Researcher: The target is a DUF503 domain-containing protein from unclassified Candidatus Aminicenantes: MIIGLLEIELYFPSSHSLKEKRKILHRIKDKIQKKYNVALAELDYLDKWQRSRLGFVTLNNNKNLIVSIFNKIITEIDFLAEGEITFHQVNFW

The starting binder is a nanobody, numbered sequentially along its chain: QLQLVESGGGLVQAGGSMRLSCAASRNSGIAVMGWHRQAPGKQRELVAKIYGERTYYADSVKGRFTISRDNTKNTVYLQMNSLKVEDTAVYYCAAIDDDTTDEYWGQGTQVTVSS

This is the structural model for those sequences.
Amino acid sequence: MIIGLLEIELYFPSSHSLKEKRKILHRIKDKIQKKYNVALAELDYLDKWQRSRLGFVTLNNNKNLIVSIFNKIITEIDFLAEGEITFHQVNFW
Amino acid sequence: QLQLVESGGGLVQAGGSMRLSCAASRNSGIAVMGWHRQAPGKQRELVAKIYGERTYYADSVKGRFTISRDNTKNTVYLQMNSLKVEDTAVYYCAAIDDDTTDEYWGQGTQVTVSS
């Protein structure tokens, strides 16, 4: 059993309120959770209008499959966001 | 439903320029529009996107490509300058619906850069 954690930090230059940020995050959450078997949470910057840190966790017997899923998630978020990915990292256990 | 139609692709020599166009069936309710490309044997990659009054470019095309929008024509453009052989790919226009989050994709247009 392998547990993977993907963390992504995002910048939303067009967001001018928590309401606008939540709309962008809802788009990301809805698309990713419908398509991939991952649990998702906002991990930091909850009170910031223009920043977020998202965490994605999944488990599998195959590490390469987890890596593939996370690379696909990064690619999809890179287009979906009204903003930019500023940082990401992956950890396994 | 949203329909996207690309045009402007073709054959060009390295160092040349080309402009791609993407006509959308509407201009309201679109959160993000952008261009992706897929070279033979490679994964599709985001090239440029426009959202609100902001633009984004992949590092490989910064300074050479410009995305722009004409809202009166419901059209997004990709101006490609200083083209390189490695820019050879099928270029796809894509859009994200603001309300449904559905993705819409055009059929793609081939860009071939010869040395």

Modeller: All the structures and binding effects here are predicted, not measured.

Researcher: Would Y51D with I96Y make the binder better?

Modeller: Probably not; it looks far worse. In the starting binder, Y51 of CDR2 rests against target loop residues P13, E82 and G83, while I96 of CDR3 meets the target's helical F79 and L80. The mutant has no reliable pose, so I can only infer that aspartate sacrifices the ring's contacts and may repel E82.

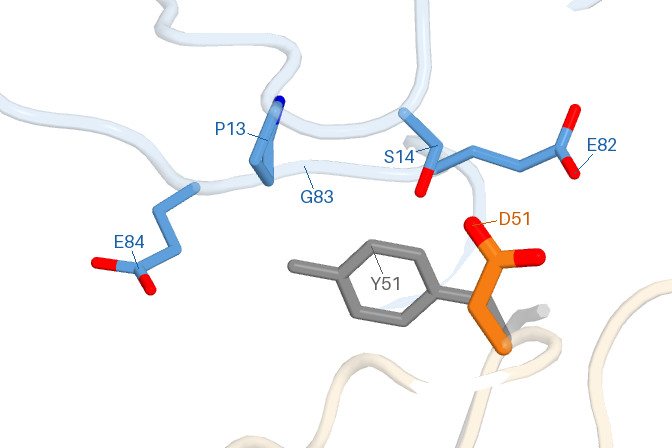
Binder change Y51D, with the old side chain gray, the new one orange, and target residues P13, S14, E82, G83 and E84 blue. Here and below, any dashes link polar atoms that lie close in one sampled model; the discussion ignores those that don't recur across predictions.

Researcher: Is A31H, V32W and K49L a gain-of-affinity combination?

Modeller: No, predicted affinity falls sharply, and the binding mode becomes uncertain. Binder A31 originally touches target E82, V32 touches F79, and K49 hydrogen-bonds to the target backbone at D78, A81 and G83. Leucine's side chain cannot make those bonds, and tryptophan may crowd F79.

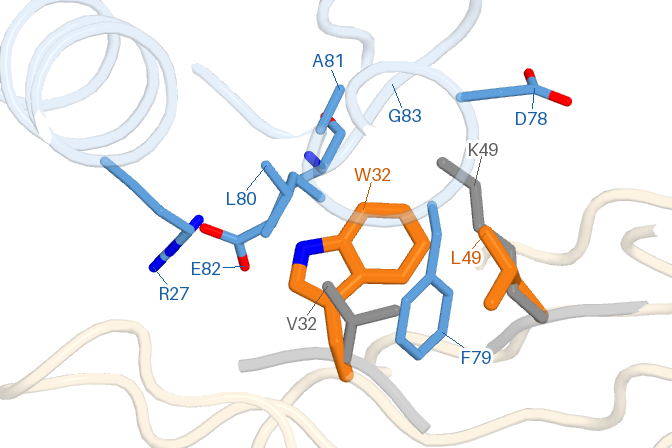
V32W and K49L beside target D78, F79, A81 and G83.

Researcher: Do Y51K, I96L and T101H make this a weaker binder?

Modeller: Yes, it is predicted to be much weaker. The changes disturb the binder's loop and helix contacts together, including T101 against target R27. Without a dependable pose, I cannot say which matters most.

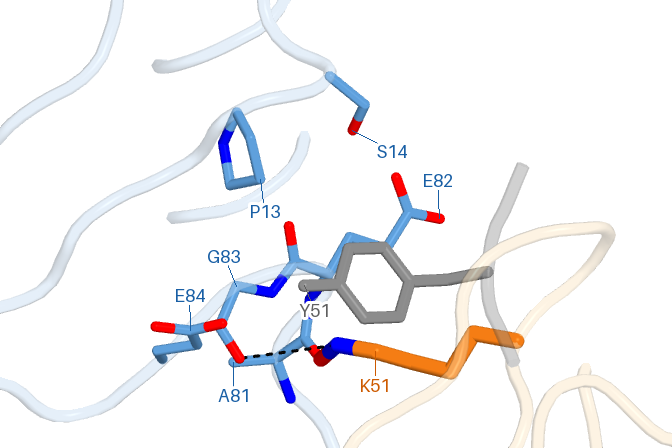
Y51K near target P13, E82 and G83.

Researcher: Does the I96F, D98E mutant bind more tightly than the best design so far?

Modeller: No, less tightly in the prediction, and its placement is unclear. Binder D98 forms salt bridges with target K23 and R27. Glutamate keeps the charge and phenylalanine stays hydrophobic, but both are larger, so fit may be the problem.

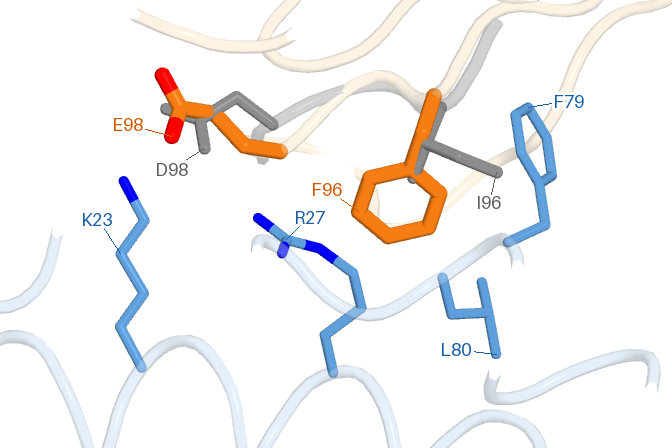
I96F and D98E with target K23, R27, F79 and L80.

Researcher: Would A31D, K49Y and Y56N improve the binder?

Modeller: Probably not; it looks far worse and finds no convincing pose. The binder gives up the lysine that bonds to the target backbone and the ring lying against target E84. It also acquires a negative charge near target E82, another possible cost.

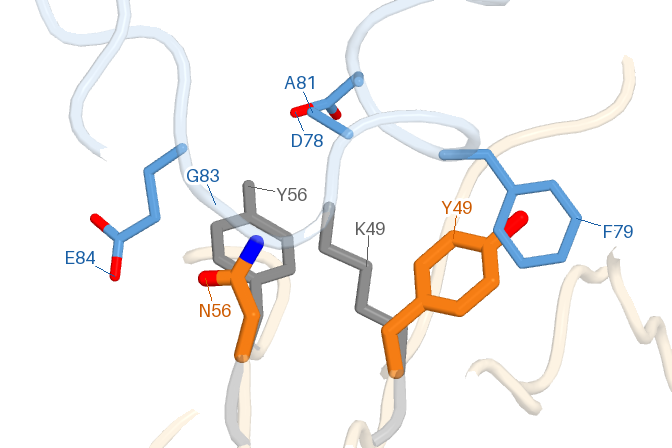
K49Y and Y56N beside target D78, A81, G83 and E84.

Researcher: Do G34D and Y51W bring a gain in affinity?

Modeller: No, they greatly reduce predicted affinity. Binder G34 only grazes target F79, and aspartate could put a charge beside that hydrophobic ring. The mutant's geometry is uncertain, though, and this pair cannot separate the two changes.

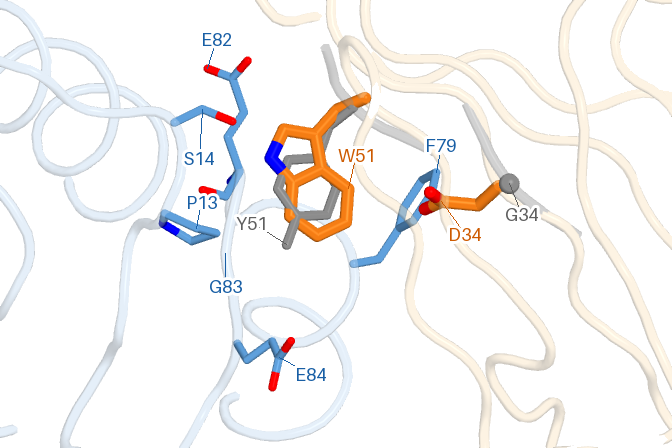
Y51W and G34D with target P13, S14, F79 and E82.

Researcher: Could you tell me whether Y51L, R54K and D98L weaken binding?

Modeller: Yes, modelled binding is far weaker, with no trustworthy pose. Binder Y51 and R54 both originally touch target P13. Changing them may loosen that patch, while leucine at 98 cannot form salt bridges.

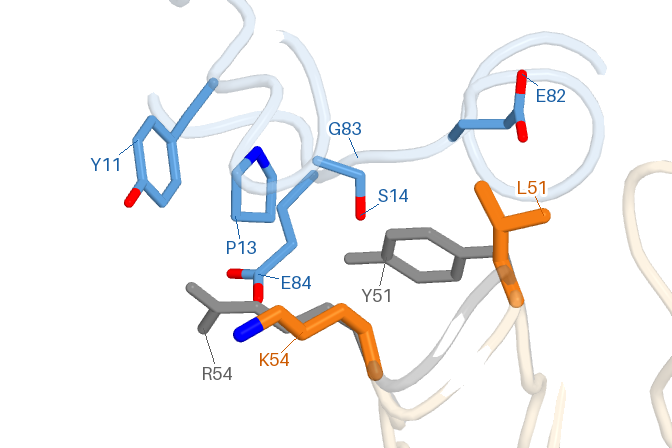
Y51L and R54K near target Y11, P13 and E82.

Researcher: Does the Y51L, D98M mutant hold the target more tightly?

Modeller: No, it is expected to bind far less tightly, and again cannot be placed reliably. Keeping binder R54 is apparently not enough when both the ring at 51 and the charge at 98 are gone.

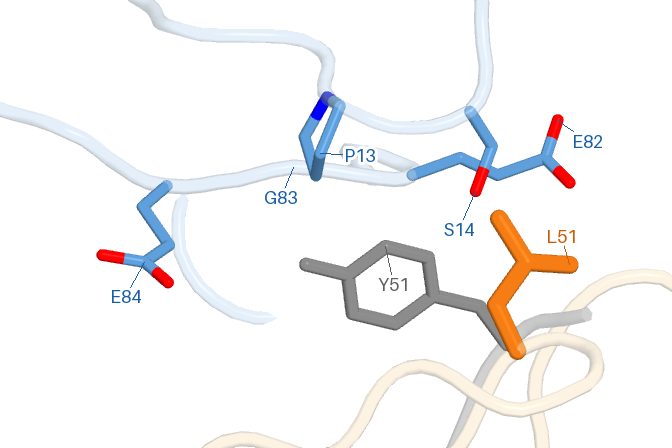
Y51L beside target P13, E82 and G83.

Researcher: Would Y51F, I96F and D98E make a better binder?

Modeller: Probably not; it looks far worse. Adding Y51F to the earlier I96F, D98E pair removes only a hydroxyl, yet deepens the loss. A polar group at binder position 51 may therefore help, although there is no firm pose to show how.

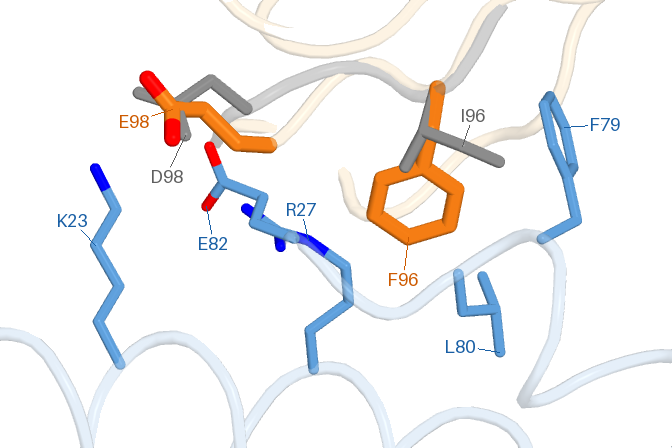
I96F and D98E near target K23, R27, F79 and L80.

Researcher: Is A31L with D98L a gain-of-affinity pair?

Modeller: No, computed affinity drops steeply, and the complex is poorly defined. Leucine cannot replace binder D98's attraction to target K23 and R27, and extra bulk at 31 may crowd target E82.

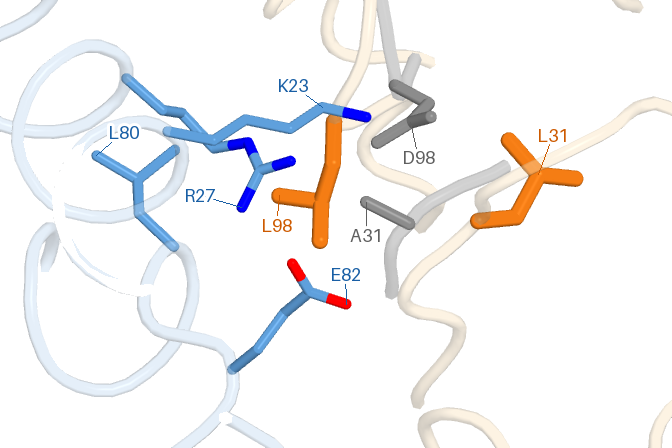
D98L and A31L with target K23, R27 and E82.

Researcher: I wonder whether Y56K, A95V and I96L make the binder weaker.

Modeller: Not weaker, just about equivalent in the prediction, so the starting design stays. Binder K56 keeps the contact with target E84 and adds a salt bridge to D78. Binder L96 retains F79 and L80 and reaches R27, while position 95 still only skims F79. Binder K49, however, loses its F79 contact, so gains and losses may cancel.

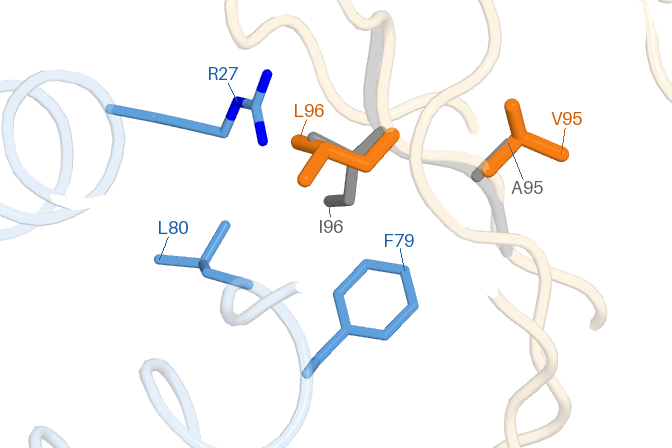
I96L and A95V beside target R27, F79 and L80.

Researcher: Does the A31H, Y51R, D98F mutant bind more tightly than the best design so far?

Modeller: No, far less tightly, by prediction. Arginine at binder position 51 could in principle pair with target E82, but no credible pose supports that. Phenylalanine at 98 also forfeits the salt bridges.

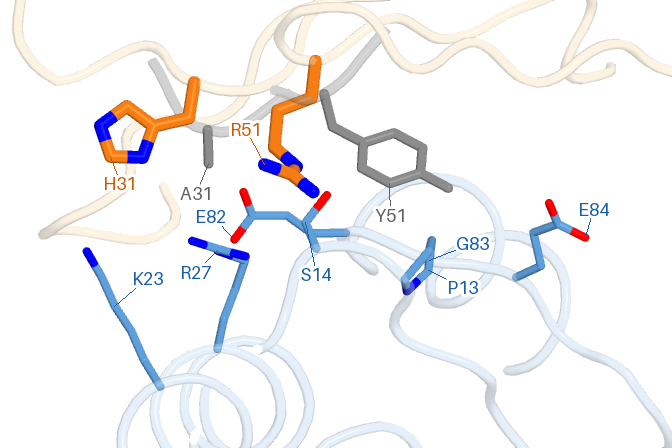
Y51R and A31H near target P13, R27 and E82.

Researcher: Would Y51R, I96F and D98M make it better?

Modeller: Probably not; it looks worse. The binder loses its ring against target P13 and its charge facing K23 and R27. With the pose unresolved, contacts do not explain why this loss is milder than the previous one.

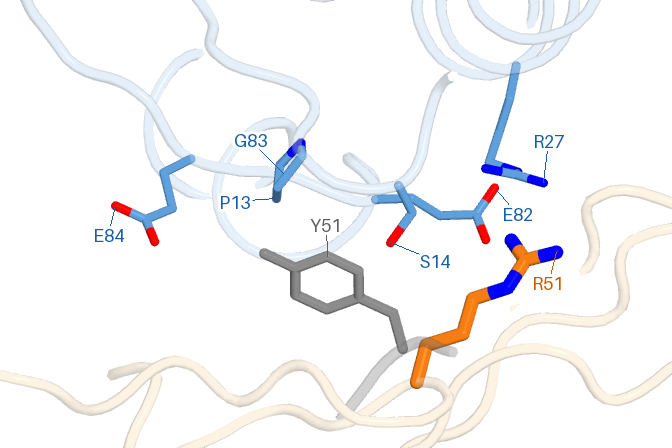
Y51R with target P13, R27, E82 and G83.

Researcher: Do Y51W and R54S increase affinity?

Modeller: Yes, predicted affinity improves greatly, and both changes carry forward. Binder W51 keeps tyrosine's contacts with target P13, E82 and G83, adding hydrogen bonds to S14 and the E82 backbone. Binder S54 only brushes P13 and S14, whereas arginine lay against P13. Elsewhere, binder T101 gains a backbone hydrogen bond with target K31, while E103 loses contact with that lysine. Binder D98 loses its K23 salt bridge but escapes the like charge of E82.

Tryptophan's broad ring and hydrogen-bond donor plausibly suit these loops, though S54 may share the credit. The earlier loss with Y51W might then reflect its partner, G34D.

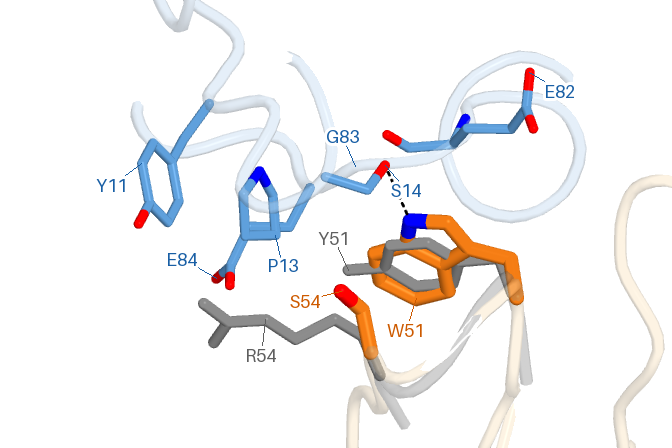
Y51W and R54S beside target P13, S14, E82 and G83.

Researcher: On that design, do G34M and I96W weaken binding?

Modeller: Yes, predicted binding is much weaker, with no settled pose. Binder G34 and I96 both border target F79, so enlarging them together may fill the space its ring needs.

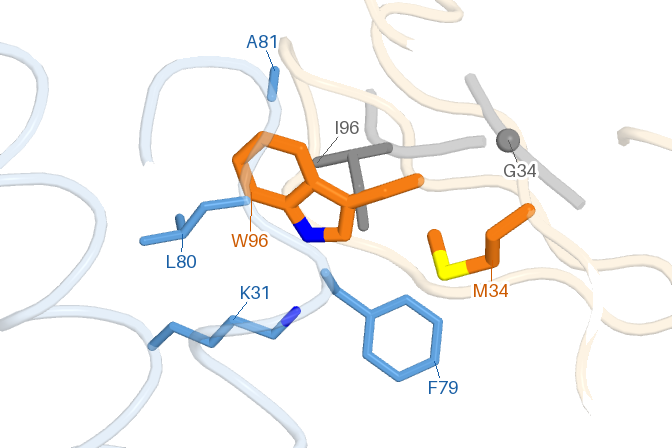
I96W and G34M near target K31, F79 and L80.

Researcher: Does the Y56F, D102Q, E103Y mutant bind more tightly than the best design so far?

Modeller: Yes, more tightly in the prediction, and all three changes are kept. Binder E103 sat near the like charge of target E76. Tyrosine instead hydrogen-bonds to E76 and nestles against it, K31 and L80. Binder F56 preserves the E84 contact, position 102 goes from grazing K31 to no consistent contact, and D98 is again near target E82. Y103 offers the clearest explanation, but its effect is not isolated.

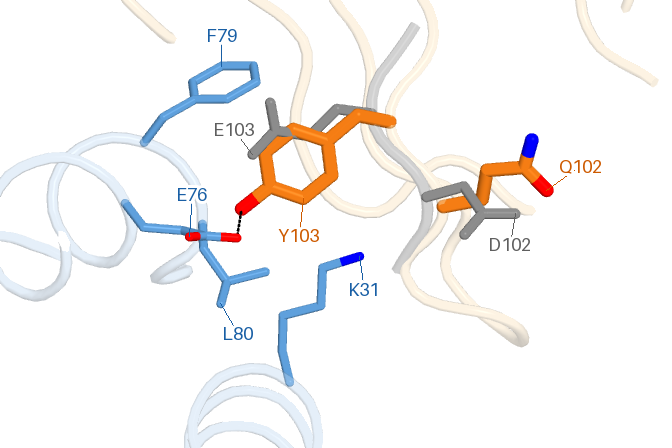
E103Y and D102Q with target K31, E76 and L80.

Researcher: Would I96Y and Y103P make this binder better?

Modeller: Probably not; it looks worse. Binder Y96 keeps target F79 and L80 and takes over the K31 contact and E76 hydrogen bond, while P103 merely skims F79. Binder A31 reaches target R27, and binder D97 and T100 gain backbone hydrogen bonds with K31. However, binder D98 loses its salt bridge and backbone hydrogen bond with R27. The rearranged CDR3 contacts seem to cost more than they return.

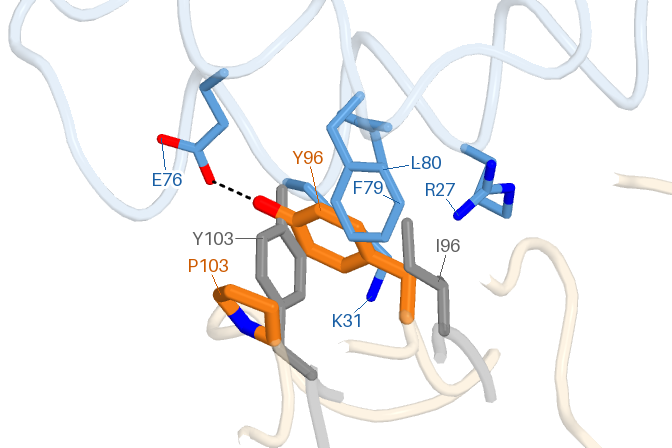
I96Y and Y103P beside target R27, K31, E76 and F79.

Researcher: Is F56Y with Y103E a gain-of-affinity pair?

Modeller: No, modelled affinity falls a long way, and the pose becomes unreliable. Glutamate at binder position 103 removes the ring and may restore repulsion with target E76. Both changes are reversions that leave Q102 in place, which suggests that D102Q alone does not account for the earlier gain.

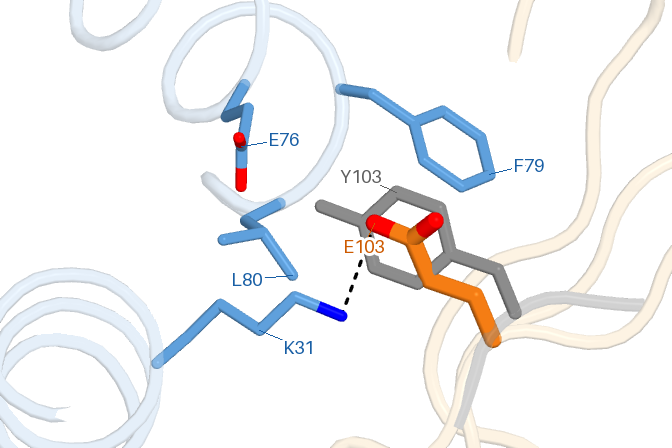
Y103E near target K31, E76 and L80.

Researcher: Might I96Q, D98W and T101R make it a weaker binder?

Modeller: Yes, it is predicted to be far weaker. No clear pose emerges, but chemistry suggests reasons. The binder now offers polar glutamine to target F79 and L80, loses the acid facing K23 and R27, and brings a positive charge toward R27 and K31.

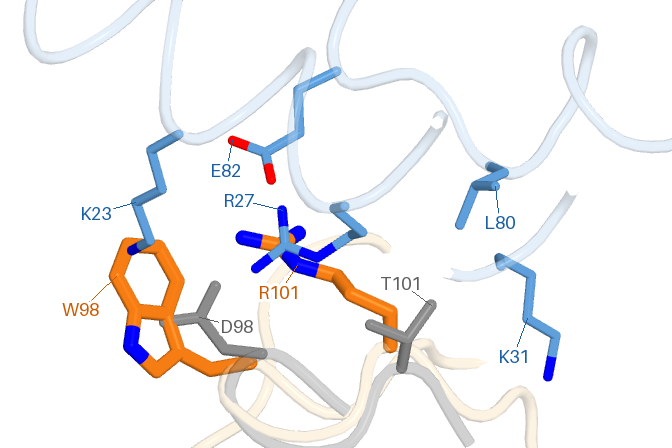
T101R and D98W with target K23, R27 and K31.

Researcher: Which design is best overall?

Modeller: The one carrying Y51W, R54S, Y56F, D102Q and E103Y. It is predicted to be far better than the start, with moderate confidence in its interface: QLQLVESGGGLVQAGGSMRLSCAASRNSGIAVMGWHRQAPGKQRELVAKIWGESTFYADSVKGRFTISRDNTKNTVYLQMNSLKVEDTAVYYCAAIDDDTTQYYWGQGTQVTVSS

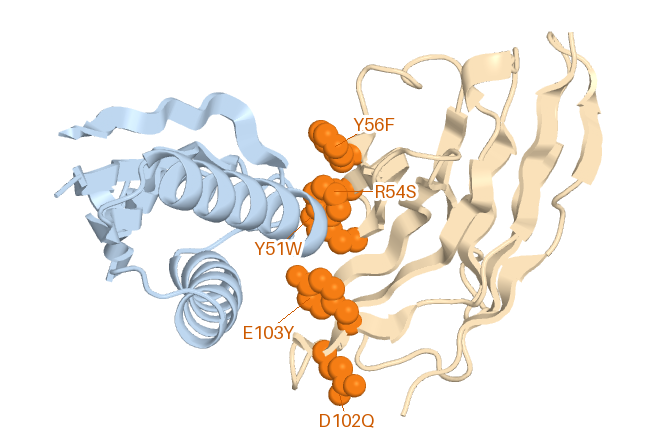
The final complex, with the target pale blue, the binder pale orange, and side chains that differ from the start as orange spheres.

Researcher: What does this target want from a binder?

Modeller: The predictions favor a largely hydrophobic cradle for target F79, formed by binder V32, H36, L46, A94 and I96, with K49 bonding to the nearby target backbone. Leucine at 96 can be tolerated, but every mutant with an aromatic residue there fares worse, as does every mutant replacing G34 or K49.

Around that core, they favor binder W51, alongside a small S54, against the target loops at P13, S14, E82 and G83. They also favor binder F56 against target E84, and Y103 against K31, E76 and L80. The target's basic K23, R27 and K31 appear best matched by the binder's short, acidic D98 and neutral T101.

They argue against crowding target F79, placing an acid beside E76, or giving up the salt bridges at binder position 98. Because every mutant combines changes, these preferences for individual positions remain inferences.